A lone tryptophan sits in a loop of the bacteriocin immunity protein from Streptococcus, at a site that mixes aromatic, aliphatic and charged side chains. This protein is the target for a ranked series of variants of an 87-residue helical minibinder. Every structure and binding outcome here is computed, and none is measured in an experiment.

Target sequence: MTTEVINAIDKFITISNKYHIDGIASQINVLNELKTKLLKKSAFSEREKISLYQALFPSRGGLSDINYWNDNFEKRKEVNTQLFEQKTIIANYLLGKR

Starting binder: SKEKITKEELKDLKEFIKKLKELIKSVKEGGNPIIVQHAFLELRQQHKNLVDDLNDLDKNSKAYKIVAKDLAIAKKLLKILEKKIFN

The predicted pose of the binder on its target:
């Protein structure tokens, strides 16, 4: 569970940097903070997890509104699918979903 | 430049519509607000991705017409959900 979330954070940041995803600098900082605390095996309350979730997934902007564009359909689908998969793992952890 | 839709893409579209209907049911049954909100955000993103993918289909194709109809239905369901969740 924790290892899976750390890997998802790493993949999300790597993909975001590789493909120059804009507008999420504050969310990247939150992801790095979350990763640091997970590596230290810090415990999170449900309130802390919800606060982190809301910082990452606001109703507008944040990780919810990412959309990579490329004229090449296969590349566009590949990148957006990877981003979606990694942020789903992160969100499920923060919301207490399996 | 894409002329055909794969069986997997059709399956994904049908599953997407099913998830929208399931979310509407969860809202009616008083599901956990933040879980419901997150499910809505994911479905809204998936809809945008599917609409972008539709633009790669030949607009005169049978596949385009089927997908466009389903995505229009999904857009209406998403608007209903948005009002219930955030208003």
């Amino acid at each position: 569970m924790t290892t899976e979330v750390i890997n998802a954070i790493d993949k999300f940041i790597t993909i975001s940097n590789k493909y120059h995803i804009d507008g999420i600098a504050s969310q990247i900082n939150v992801l790095n903070e979350l990763k640091t605390k997970l590596l230290k095996k810090s415990a999170f309350s449900e309130r802390e997890k919800i606060s982190l979730y809301q910082a990452l997934f606001p109703s507008r902007g944040g990780l919810s509104d990412i959309n990579y564009w490329n004229d090449n359909f296969e590349k566009r689908k590949e990148v957006n699918t990877q981003l979606f998969e990694q942020k789903t793992i992160i969100a499920n952890y923060l919301l207490g979903k399996r | 430049s894409k002329e055909k839709i794969t069986k997997e893409e059709l399956k994904d579209l049908k599953e997407f519509i099913k998830k929208l209907k399931e979310l509407i049911k969860s809202v009616k049954e008083g599901g956990n607000p933040i879980i419901v909100q997150h499910a809505f955000l994911e479905l809204r993103q998936q809809h945008k991705n599917l609409v972008d993918d539709l633009n790669d289909l030949d607009k005169n194709s049978k596949a385009y017409k089927i997908v466009a109809k389903d995505l229009a239905i999904a857009k209406k369901l998403l608007k209903i959900l948005e009002k219930k969740i955030f208003n």

Each candidate is made from the incumbent, the best design so far, and compared with it. Mutations are always in the binder.

## Gln45Ser

Problem: What does Gln45Ser do in helix 2?

Solution: It brings a predicted gain and becomes the incumbent. Glutamine hydrogen-bonds to the backbone of target Ile66, whereas serine bonds to target Lys87. Binder Asn49 also gains contact with target Asn80, so the shorter side chain may let the helix settle differently.

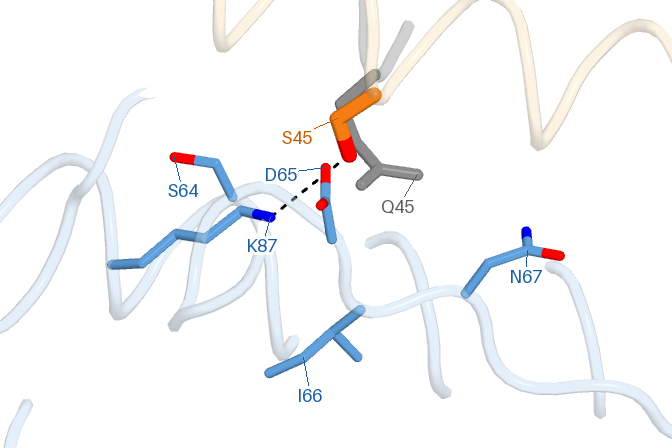
Gln45Ser, with the old side chain gray, the new one orange, and target residues including Ile66 and Lys87 blue. Dashes in these pictures mark polar contacts in a single prediction; a bond that most other predictions lack is treated as absent in the text.

## His38Leu and Leu41Tyr

Problem: How do His38Leu and Leu41Tyr fare together in helix 2?

Solution: Predicted binding is far weaker. In the incumbent, His38 hydrogen-bonds to target Tyr53 and nestles among Tyr53, Phe57, Ala91 and Leu95, while binder Leu41 meets target Phe57, Ser59 and Ser64. The candidate cannot be placed reliably, and neither mutation can be blamed alone.

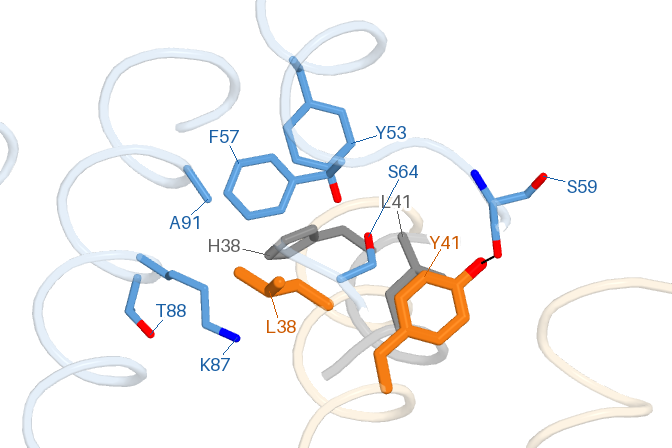
His38Leu and Leu41Tyr, with target residues including Tyr53, Phe57 and Ser59.

## Ser1Asp and Asp56Glu

Problem: What follows from pairing Ser1Asp at the N-terminus with Asp56Glu in helix 2?

Solution: The pair is a predicted loss. Glu56 keeps the salt bridge to target Arg76, but position 1 loses its backbone hydrogen bond with target Asp71. Binder Lys2 and Asn49 also leave target Phe73 and Asn80, respectively. The mutations' separate effects are unknown.

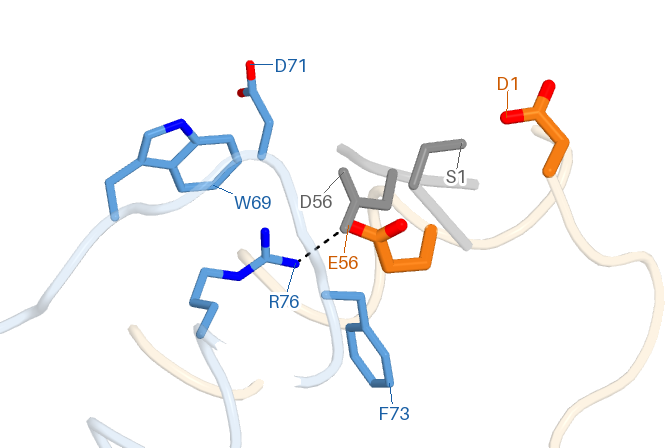
Ser1Asp and Asp56Glu, with target Trp69, Asp71, Phe73 and Arg76.

## Val36Ile

Problem: Does Val36Ile in helix 2 matter?

Solution: Predicted binding is essentially unchanged, and the incumbent stays. Neither side chain steadily touches the target, which may explain the tolerance, although binder Asn49 loses contact with target Asn80.

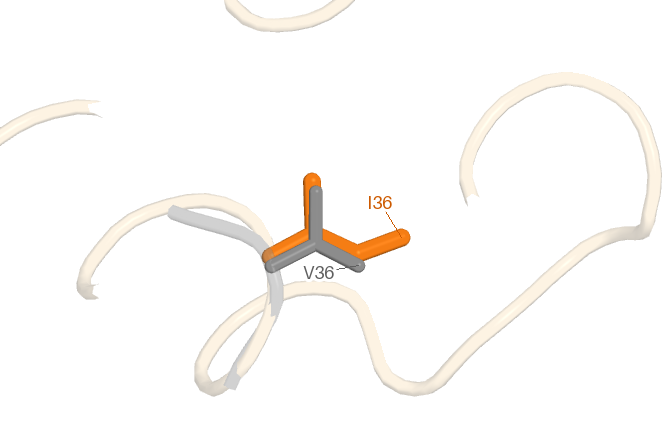
Val36Ile, with no target residue near enough to draw.

## Lys2Ser

Problem: What happens with Lys2Ser at the start of helix 1?

Solution: The mutation is predicted to be harmful. Lysine rests against target Phe73, probably through its long hydrocarbon stem, while the short serine finds no lasting partner.

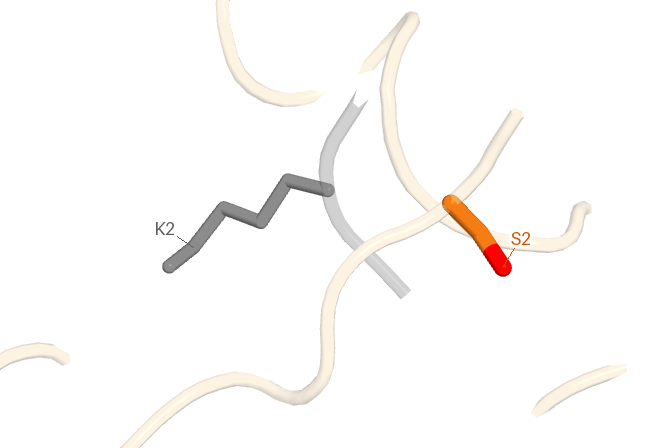
Lys2Ser, with the old binder laid onto the new pose and no target residue near enough to draw.

## Glu82Gln

Problem: How does helix 3 take Glu82Gln?

Solution: Predicted binding is weaker. Glutamate forms a salt bridge with target Arg60, and glutamine makes no steady contact. Their shapes are similar, so the missing charge is the likely cause.

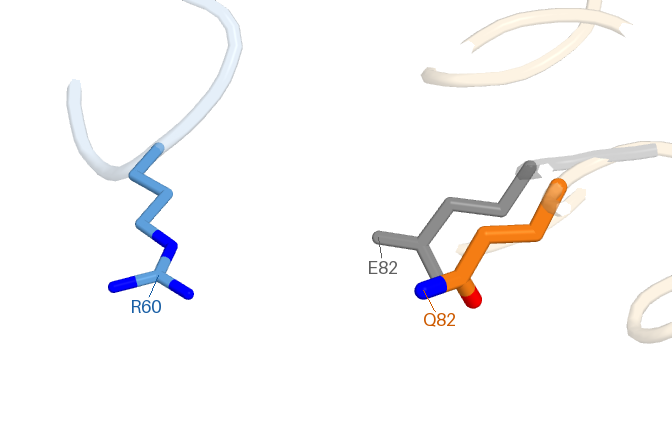
Glu82Gln, with target Arg60.

## Leu41Ser

Problem: What is the effect of Leu41Ser in helix 2?

Solution: It causes a large predicted loss. Leucine fits against target Phe57, Ser59 and Ser64, and with serine no trustworthy complex emerges. A small polar group presumably cannot replace that nonpolar fit.

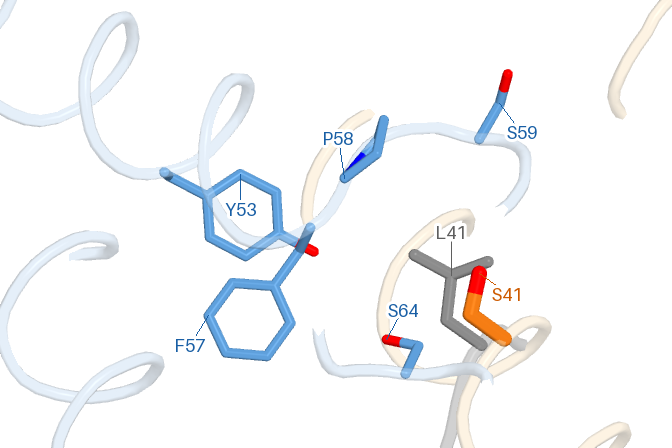
Leu41Ser, with target residues including Phe57, Ser59 and Ser64.

## Ile34Gln

Problem: How does Ile34Gln fare near the start of helix 2?

Solution: This candidate is predicted to bind more weakly. Isoleucine presses against target Ile50, Tyr53 and Leu95, which glutamine only grazes, suggesting that an amide suits this hydrophobic patch poorly. Binder Ile35, Gln46 and Asn49 also lose contacts.

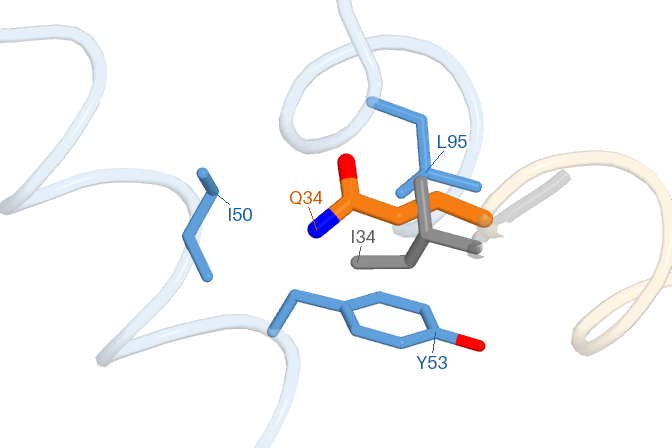
Ile34Gln, with target Ile50, Tyr53 and Leu95.

## Ile34Leu

Problem: What about Ile34Leu at the same position?

Solution: Predicted binding is stronger, making this the new incumbent. Leucine keeps target Ile50 and Leu95 but drops Tyr53 here, and binder Gln46 and Asn49 lose their packing against target Phe84 and Asn80. The side chain remains hydrophobic, but the contacts do not explain the gain.

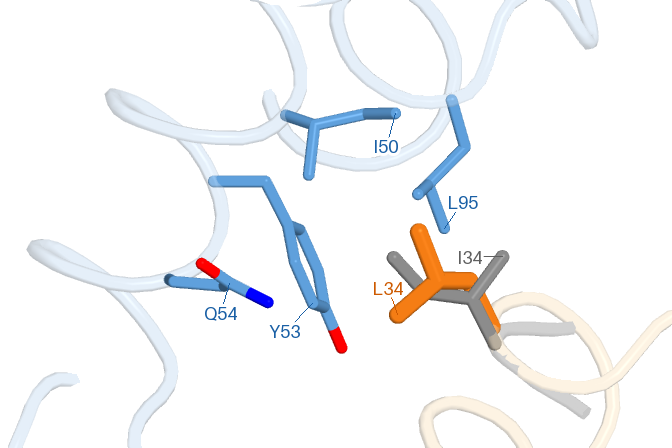
Ile34Leu, with target Ile50, Tyr53, Gln54 and Leu95.

## His38Ile and Asp53Met

Problem: What comes of combining His38Ile and Asp53Met in helix 2?

Solution: The combination is predicted to be very harmful. Isoleucine cannot make histidine's hydrogen bond to target Tyr53. Methionine lacks the charge with which aspartate, lying against target Phe73, pairs with Arg76. Either could matter, and there is no reliable bound structure to inspect.

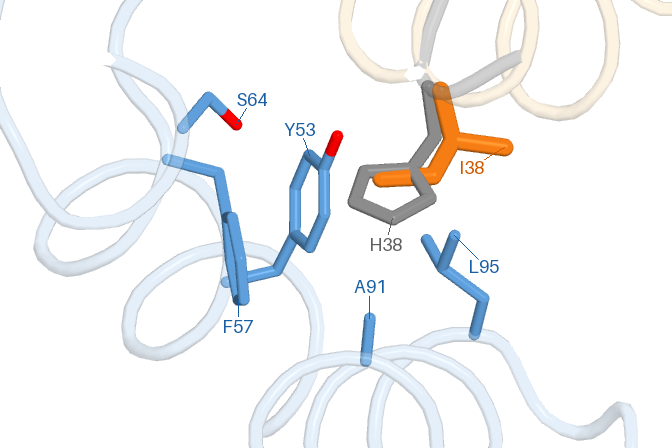
His38Ile laid onto the earlier design's pose, with target residues including Tyr53 and Phe57.

## Glu82Arg

Problem: What does Glu82Arg do in helix 3?

Solution: The result is a predicted loss. The salt bridge to target Arg60 disappears, and the new arginine finds no stable contact. As with glutamine, binder Arg44 no longer sits near the like-charged Arg60, but any relief seems insufficient.

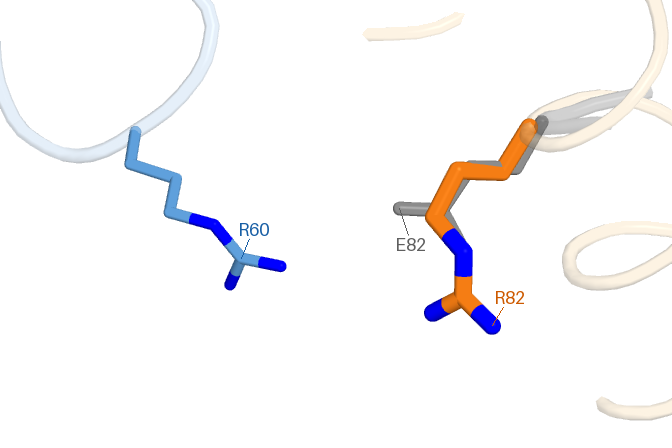
Glu82Arg, with target Arg60.

## Arg44Tyr and Lys48Leu

Problem: How does helix 2 respond to Arg44Tyr with Lys48Leu?

Solution: Predicted binding falls sharply. The incumbent's Arg44 hydrogen-bonds to the backbone of target Ser59, lies against Arg60 and forms a salt bridge with Asp65, while binder Lys48 touches target Asn67. The candidate has no dependable placement, and the two effects cannot be separated.

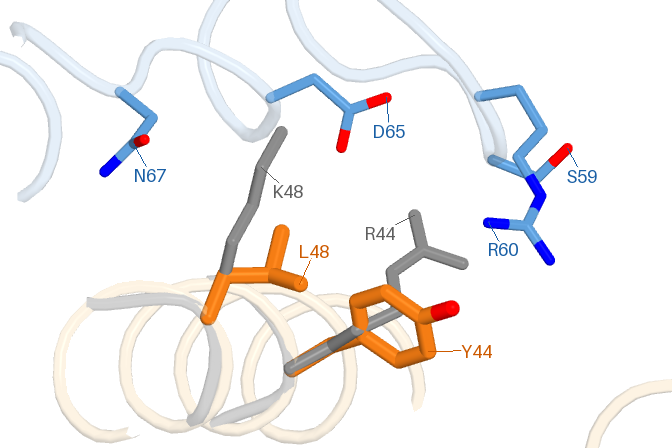
Arg44Tyr and Lys48Leu laid onto the earlier design's pose, with target Ser59, Arg60, Asp65 and Asn67.

## Arg44Met

Problem: What does Arg44Met do on its own?

Solution: It produces a large predicted loss. No convincing complex forms in the model. Methionine is long and flexible but cannot reproduce arginine's bonds to target Ser59 and Asp65, which apparently outweigh any repulsion from Arg60.

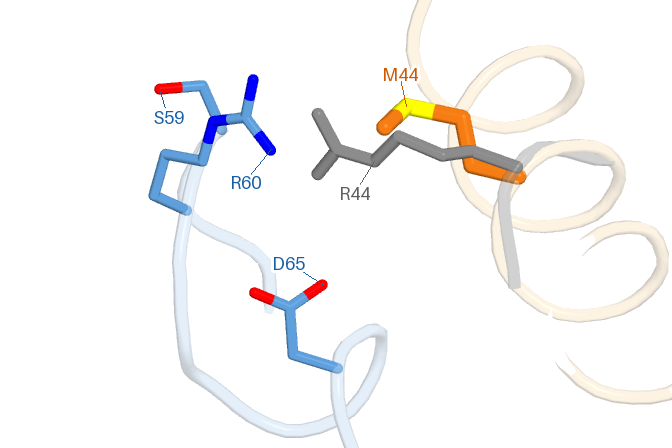
Arg44Met laid onto the earlier design's pose, with target Ser59, Arg60 and Asp65.

## Gln46Gly

Problem: Where does Gln46Gly in helix 2 leave the design?

Solution: Binding is predicted to weaken. Glutamine only brushes target Phe84 and glycine holds no contact, so the interface explains little. Glycine's tendency to destabilize helices may contribute.

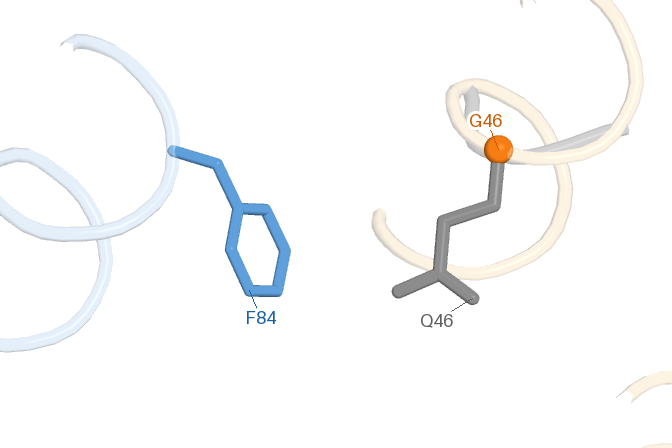
Gln46Gly, with target Phe84.

## Glu9Ile and Asn32Glu

Problem: What happens when Glu9Ile in helix 1 accompanies Asn32Glu in a loop?

Solution: The pair gives a large predicted gain, and both mutations enter the incumbent. Isoleucine sits against target Phe73, which glutamate only skimmed, while position 32 has no steady contact before or after. Binder Ile5 and Glu8 also reach Phe73, and Glu8 forms a salt bridge with target Lys77.

In exchange, binder Ser1, Lys2 and Ser45 give up contacts with target Asp71, Phe73 and Ser64, respectively. Better coverage of the aromatic ring is a plausible cause, but neither mutation is tested alone.

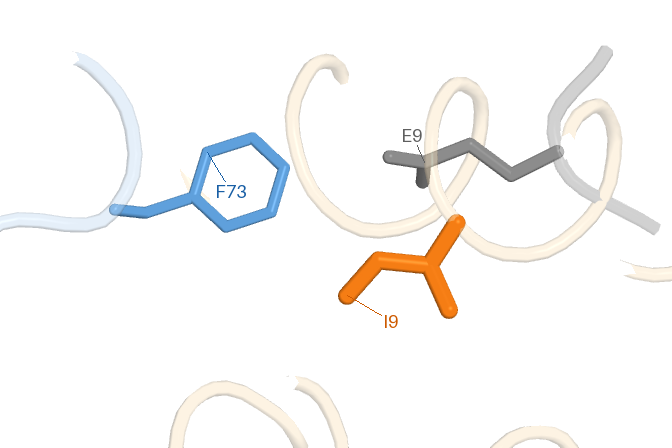
Glu9Ile, with target Phe73.

## Leu34Tyr

Problem: How does Leu34Tyr in helix 2 compare?

Solution: It is predicted to be harmless but no better, so leucine stays. In this incumbent, leucine touches target Ile50, Tyr53 and Leu95. Tyrosine keeps these and adds packing and a hydrogen bond with target Gln54, suggesting that covering the hydrophobic patch matters more than the extra bond.

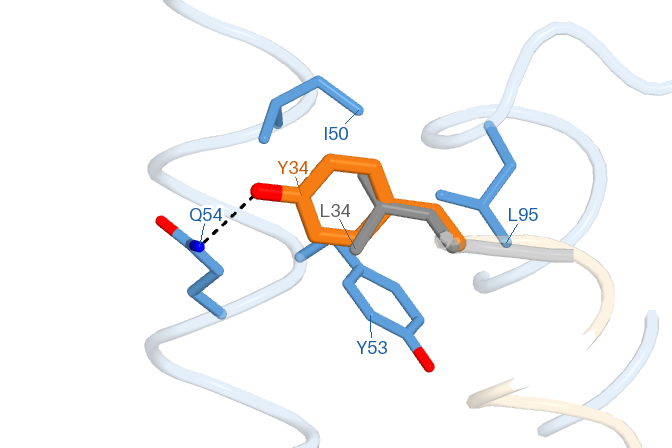
Leu34Tyr, with target Ile50, Tyr53, Gln54 and Leu95.

## What the target wants

The best design overall carries Glu9Ile, Asn32Glu, Ile34Leu and Gln45Ser, and its predicted binding is far stronger than the starting binder's.

Final binder: SKEKITKEILKDLKEFIKKLKELIKSVKEGGEPLIVQHAFLELRSQHKNLVDDLNDLDKNSKAYKIVAKDLAIAKKLLKILEKKIFN

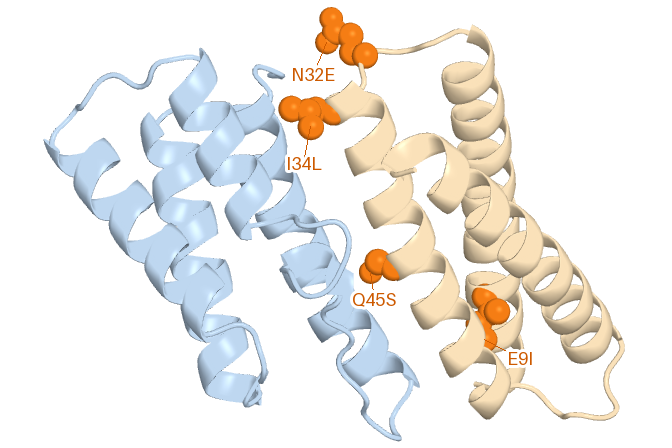
The final complex, with the target pale blue, the binder pale orange, and side chains that differ from the start as orange spheres.

The predictions favor an interface built on binder helix 2. They prefer leucine or tyrosine at 34 for the patch around target Ile50, leucine at 41 against target Phe57, arginine at 44 for target Ser59 and Asp65, and serine over glutamine at 45. Binder His38, Lys48 and Asp53 look worth keeping, though they are changed only in pairs.

Beyond that helix, the models favor glutamate at 82 opposite target Arg60 and nonpolar cover for target Phe73 from helix 1, as Ile9 supplies in the design that also carries Glu32. They disfavor glutamine at 34, serine at 41, glycine at 46, and giving up the positive charge at 44 or the negative charge at 82.